# An antibody Fv against a nucleotidyltransferase domain-containing protein

The starting design pairs heavy (HC) and light (LC) variable domains and sits on a largely helical face of its target, a nucleotidyltransferase domain-containing protein.

Target: MIMTTNDRILDMVDKLGDVPDDMQRDLARGVAILKEAGCQQVYVFGSIAEGHVRPDSDIDFAVRGCPAKLFFKLQGRLLVELRRSADLIDLDADPDLAAFLEREAAMIHVD

Starting design: VH: QVQLVESGGGLVKPGGSLRLSCAASGFTISDYLMTWIRQAPGQGLEWVSYINAFDGETYYADSVKGRFTISRDNAKNSLFLQMNSLRVEDTAVYYCARYDKDTDTYVWGQGTTVTVSS VL: DIQMTQSPSSLSASVGDRVTITCRASQSIINFLNWYQQKPGKAPKLLIYAASSLQSGVPSRFSGSGSGTDFTLTISSLQPEDFATYYCQQSLSLKPITFGQGTRLEIK

Numbering is sequential along each chain. Binder residues carry HC or LC; unprefixed residues are the target's. CDR-H2 lies against the helix bearing K73, R77, V80 and E81, CDR-H3 reaches R25, R29 and R83, and the light chain covers N6 and the helix from R25 to E36.

All structures and binding effects here are computed, not measured. Each candidate is compared with the working design, the best so far.

## The arginine-rich helix and its neighbours

HC Y99 hydrogen-bonds to R29, while LC L92 packs against A28 and A32 and bonds to R29 through its backbone. Would HC Y99→I with LC L92→G be a step backward?

Result: Yes, predicted binding worsens greatly. No reliable pose emerges. Losing the tyrosine ring and the leucine side chain may leave R29's surroundings poorly filled.

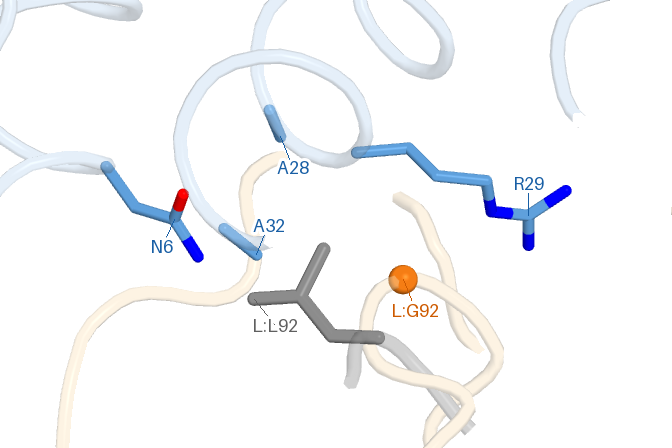
LC L92→G near N6, A28, R29 and A32, with the old side chain gray, the new orange and target residues blue. Throughout, dashed lines are the polar contacts of just the one model drawn; the discussion ignores those that don't recur across predictions.

LC F32 rests on R25 and R29, and LC L92 on A28 and A32. Does LC F32→D with LC L92→Q damage binding?

Result: It does; modelled binding suffers. The aspartate touches only R25. The glutamine keeps A28 and hydrogen-bonds to N6 but loses A32 and R29. This patch probably prefers nonpolar cover.

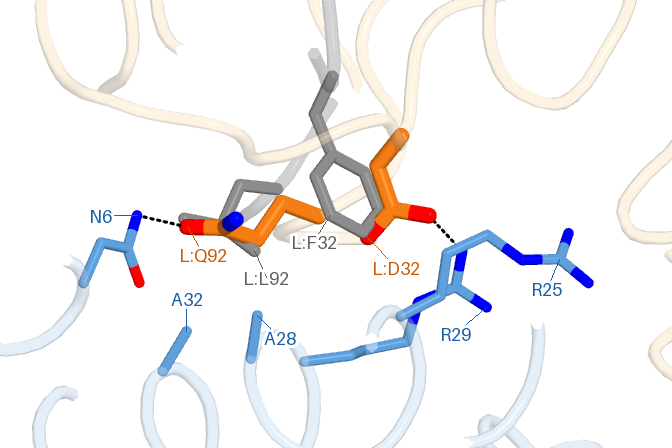
LC F32→D and LC L92→Q with N6, R25, A28, R29 and A32.

HC E57 forms a salt bridge with K73, and HC Y59 lies against R77. How do HC E57→R and HC Y59→F together affect the bound state?

Result: It is predicted to be strongly destabilised, with no dependable pose. Arginine facing K73 could turn attraction into repulsion, though the lost tyrosine hydroxyl may also matter.

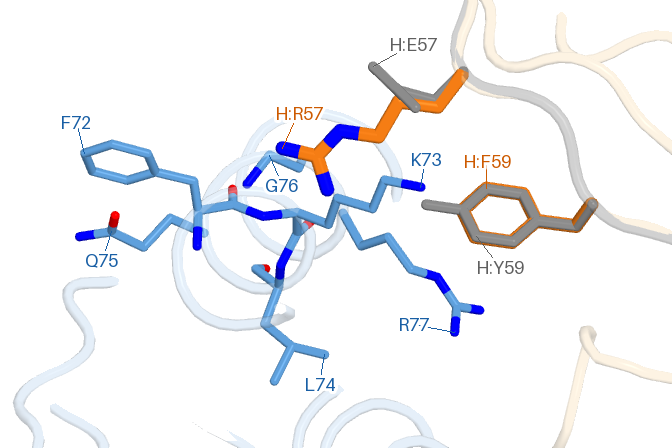
HC E57→R and HC Y59→F, laid onto the earlier pose, beside target residues F72 to R77.

LC N31 makes no lasting target contact. Does LC N31→D give a better binder?

Result: Yes, it is the better predicted binder and becomes the working design. The aspartate forms a salt bridge with R25, likely helping by adding complementary charge with little change in size.

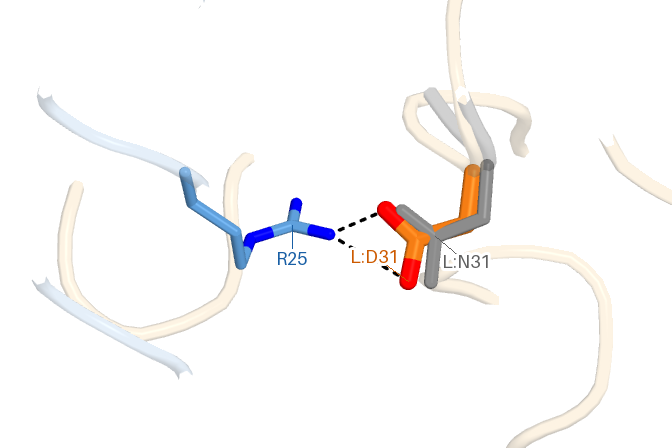
LC N31→D beside R25.

HC Y50 hydrogen-bonds to R77 and E81, and LC S93 to E36. Is HC Y50→Q with LC S93→K bad news for binding?

Result: Yes, computed binding suffers badly. The glutamine finds no steady partner, and the lysine only grazes A32 instead of pairing with E36. HC L33 and HC N52 also lose E81, suggesting wider polar disruption.

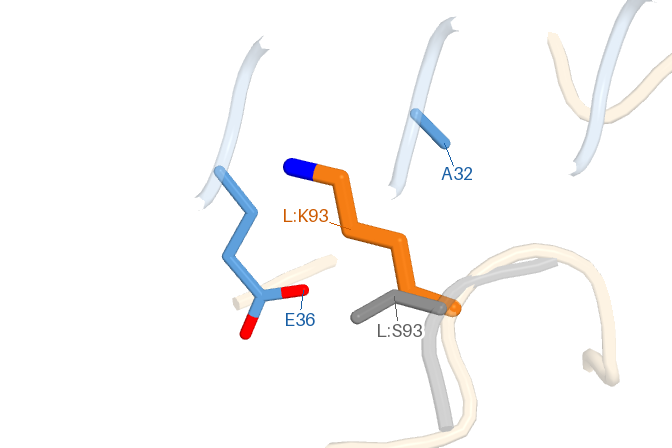
LC S93→K with A32 and E36.

In the working design, LC L92 packs against A28 and bonds to R29 through its backbone. Would LC L92→V alone be a step backward?

Result: Yes, predicted binding worsens. Valine keeps both interactions, so the contacts offer little explanation; its shorter, branched shape may fit less well.

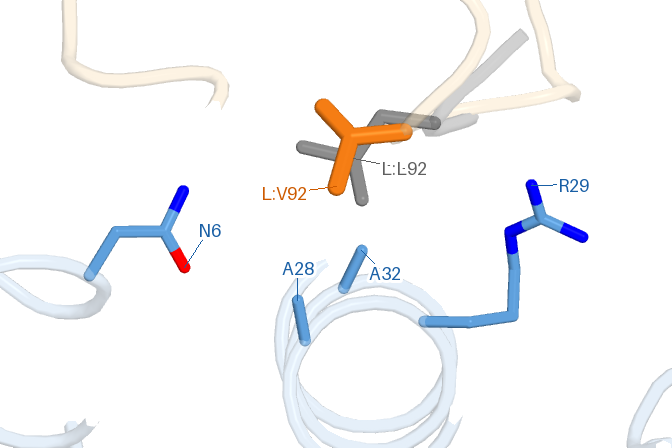
LC L92→V with N6, A28, R29 and A32.

HC D104 forms salt bridges with R25, R29 and R83, while LC S28 hydrogen-bonds to N6 through backbone and side chain. Does HC D104→W with LC S28→N damage binding?

Result: It does; binding is expected to weaken. Tryptophan lies against D22 and R25, and asparagine keeps the backbone bond and packing at N6 but not the side-chain bond. The lost charge pairing is a plausible cause.

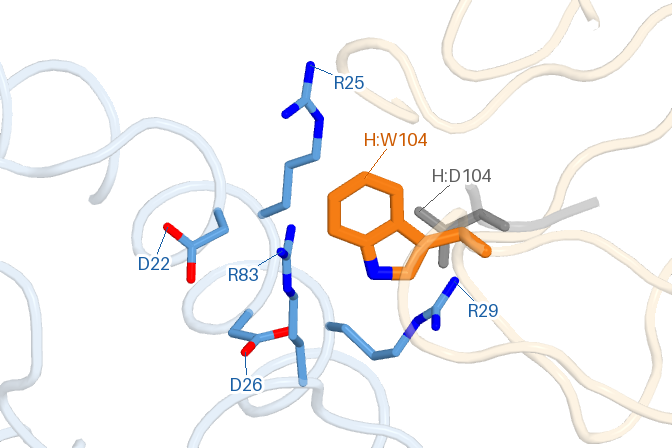
HC D104→W with D22, R25, D26, R29 and R83.

## The surface from R77 to E81, and nearby R29

HC L33 touches E81, and the backbone of LC S91 bonds to R29. What do HC L33→F and LC S91→R do to the bound state?

Result: It is sharply destabilised in the prediction, and no trustworthy pose remains. Either larger side chain could crowd the interface, and the arginine may repel R29.

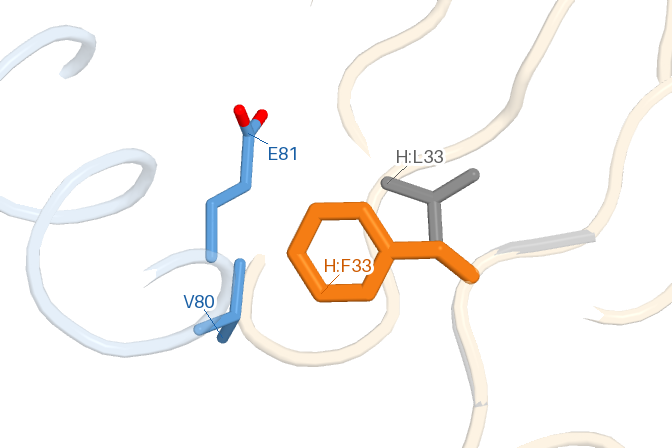
HC L33→F, laid onto the earlier pose, with V80 and E81.

HC Y99 hydrogen-bonds to R29, and LC K95 sits near the similarly charged R77. Does HC Y99→F with LC K95→I give a better binder?

Result: Yes, predicted binding improves, and both mutations join the working design. Phenylalanine packs against E81 and isoleucine against R77. Nearby, HC N52 trades its E81 bond for G76's backbone, and HC F54 meets L79. Relieved repulsion and added packing may both contribute.

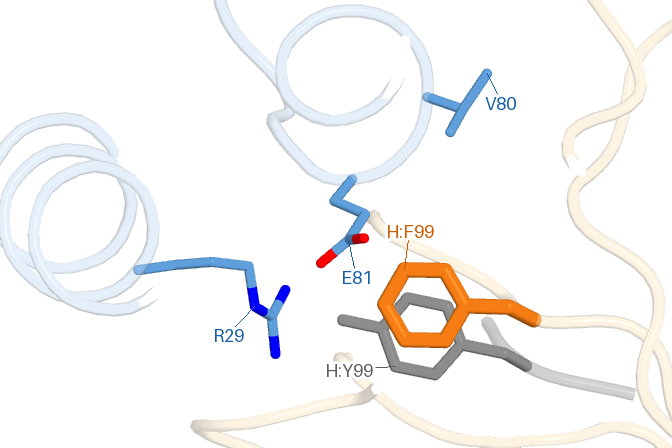
HC Y99→F with R29, V80 and E81.

HC N52 bonds to G76's backbone and touches V80. Is HC N52→L bad news?

Result: Yes, modelled binding suffers. Leucine contacts R77 and V80 but cannot make the side-chain hydrogen bond, and neighbours lose packing on L79 and E81. The asparagine probably positions this loop.

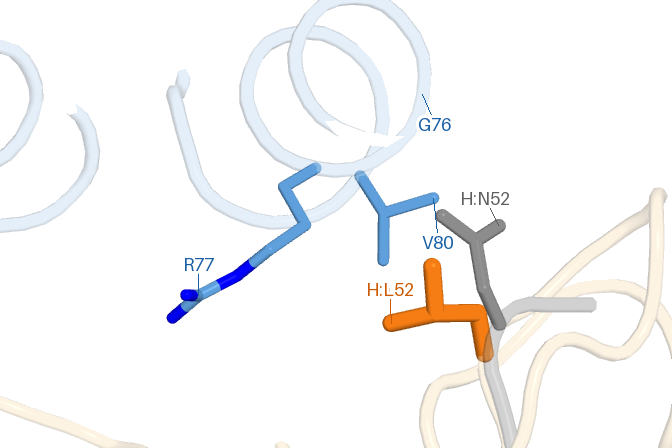
HC N52→L with G76, R77 and V80.

HC A53 has no steady partner, and the backbone of LC S91 bonds to R29. Would HC A53→P with LC S91→V be a step backward?

Result: No, a predicted step forward, and both mutations enter the working design. Proline packs on V80, valine preserves the backbone bond, and HC Y50 bonds to R77. Proline may also stiffen the loop, although neither mutation is tested alone.

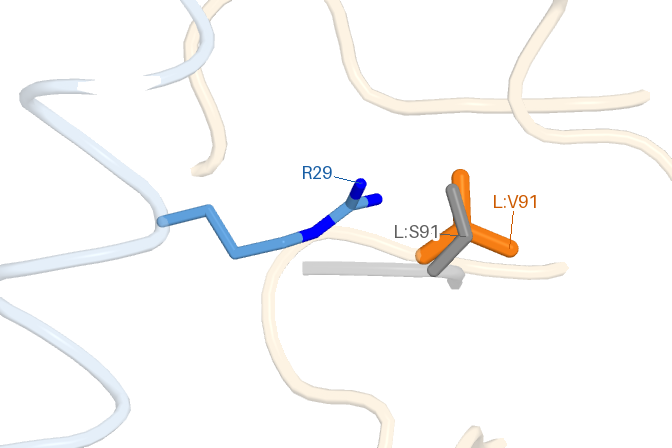
LC S91→V beside R29.

## CDR-H2 and CDR-H3 around L79

HC F54 leans on L79. Does HC F54→H damage binding?

Result: It doesn't; predicted binding is about stable, and the working design stays. Histidine also packs on L79, suggesting that either flat ring serves.

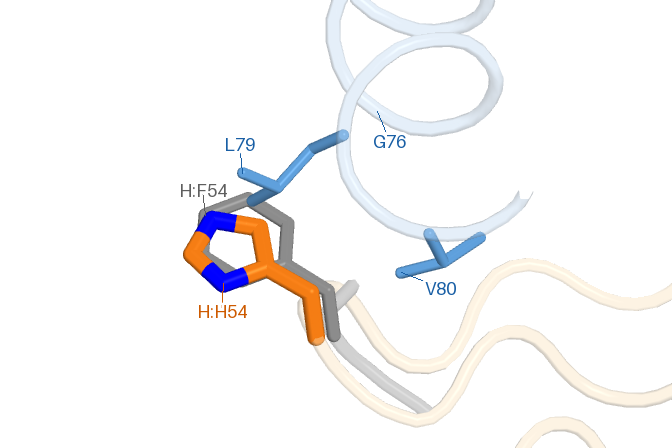
HC F54→H with G76, L79 and V80.

HC D55 only brushes F72, K73 and G76, while LC I95 packs on R77. How do HC D55→Y and LC I95→F affect the bound state?

Result: It is computed to be greatly destabilised. Tyrosine skims F72, and phenylalanine still meets R77. The contacts hardly explain this; added bulk or the lost negative charge near K73 may be responsible.

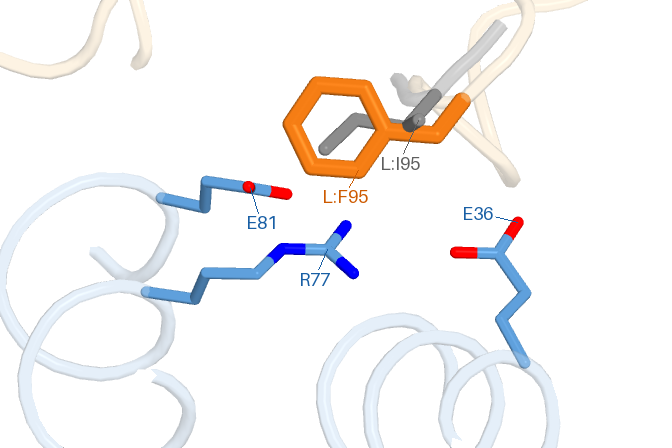
LC I95→F with E36, R77 and E81.

HC F54 touches L79, while HC K101 bonds to the backbones of L79 and L82 and packs on L82 and R83. Does HC F54→H with HC K101→L give a better binder?

Result: No, the two are predicted to be on par, so neither mutation is kept. Histidine retains L79. Leucine packs on E81, L82 and R83 and keeps a backbone bond to R83, perhaps offsetting lysine's lost hydrogen bonds.

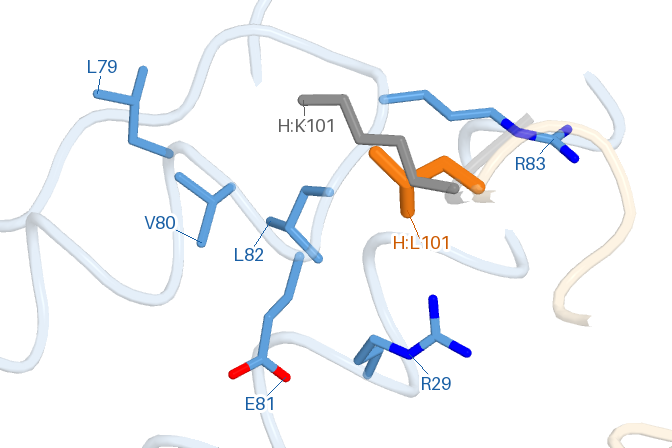
HC K101→L with R29 and target residues L79 to R83.

HC F54 rests on L79, and HC D104 forms salt bridges with R25 and R29. Is HC F54→I with HC D104→W bad news?

Result: Yes, expected binding suffers. Isoleucine scarcely reaches L79, and tryptophan packs on R29 and E81 without the salt bridges. Both candidates containing this tryptophan fare worse, which suggests the charge matters, though each carries another mutation.

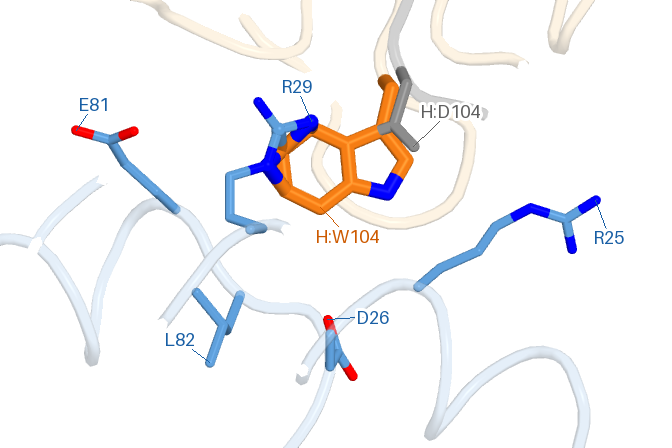
HC D104→W with R25, D26, R29, E81 and L82.

## What this target wants from a binder

The best design carries HC A53→P, HC Y99→F, LC N31→D, LC S91→V and LC K95→I. It has a confidently modelled interface and is predicted to bind far better than the start.

Best design: VH: QVQLVESGGGLVKPGGSLRLSCAASGFTISDYLMTWIRQAPGQGLEWVSYINPFDGETYYADSVKGRFTISRDNAKNSLFLQMNSLRVEDTAVYYCARFDKDTDTYVWGQGTTVTVSS VL: DIQMTQSPSSLSASVGDRVTITCRASQSIIDFLNWYQQKPGKAPKLLIYAASSLQSGVPSRFSGSGSGTDFTLTISSLQPEDFATYYCQQVLSLIPITFGQGTRLEIK

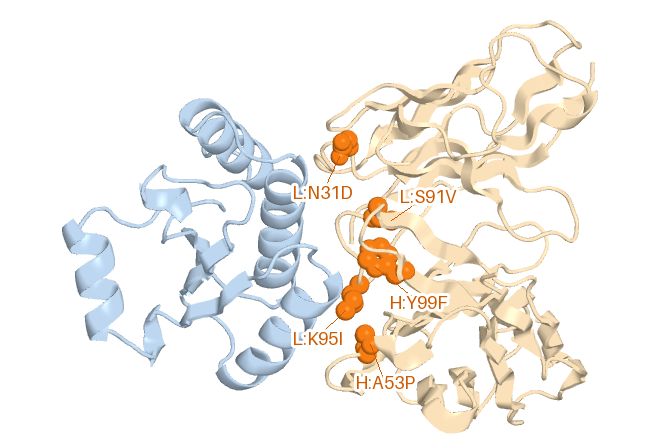
The whole final complex, target pale blue and binder pale orange, with side chains that differ from the start as orange spheres.

The predictions favor acidic side chains facing the target's positive charges: LC D31 at R25, HC D104 at R25 and R29, and HC E57 at K73. Of these, only LC D31 is tested alone. They also favor nonpolar cover, with LC F32 and LC L92 around R25, A28 and R29, LC I95 on R77 and HC P53 on V80.

Polar anchors appear to matter too: HC N52 at G76's backbone, HC Y50 at R77 and E81, and LC S93 at E36. Rings suit HC 54 and HC 99, while HC 101 tolerates lysine or leucine.

The predictions argue against shortening LC L92 or replacing HC N52 with leucine. More tentatively, since the evidence comes from paired mutations, they discourage positive charge near K73, R77 or R29 and large side chains at HC 33, HC 55 or LC 91, or an aromatic ring at LC 95.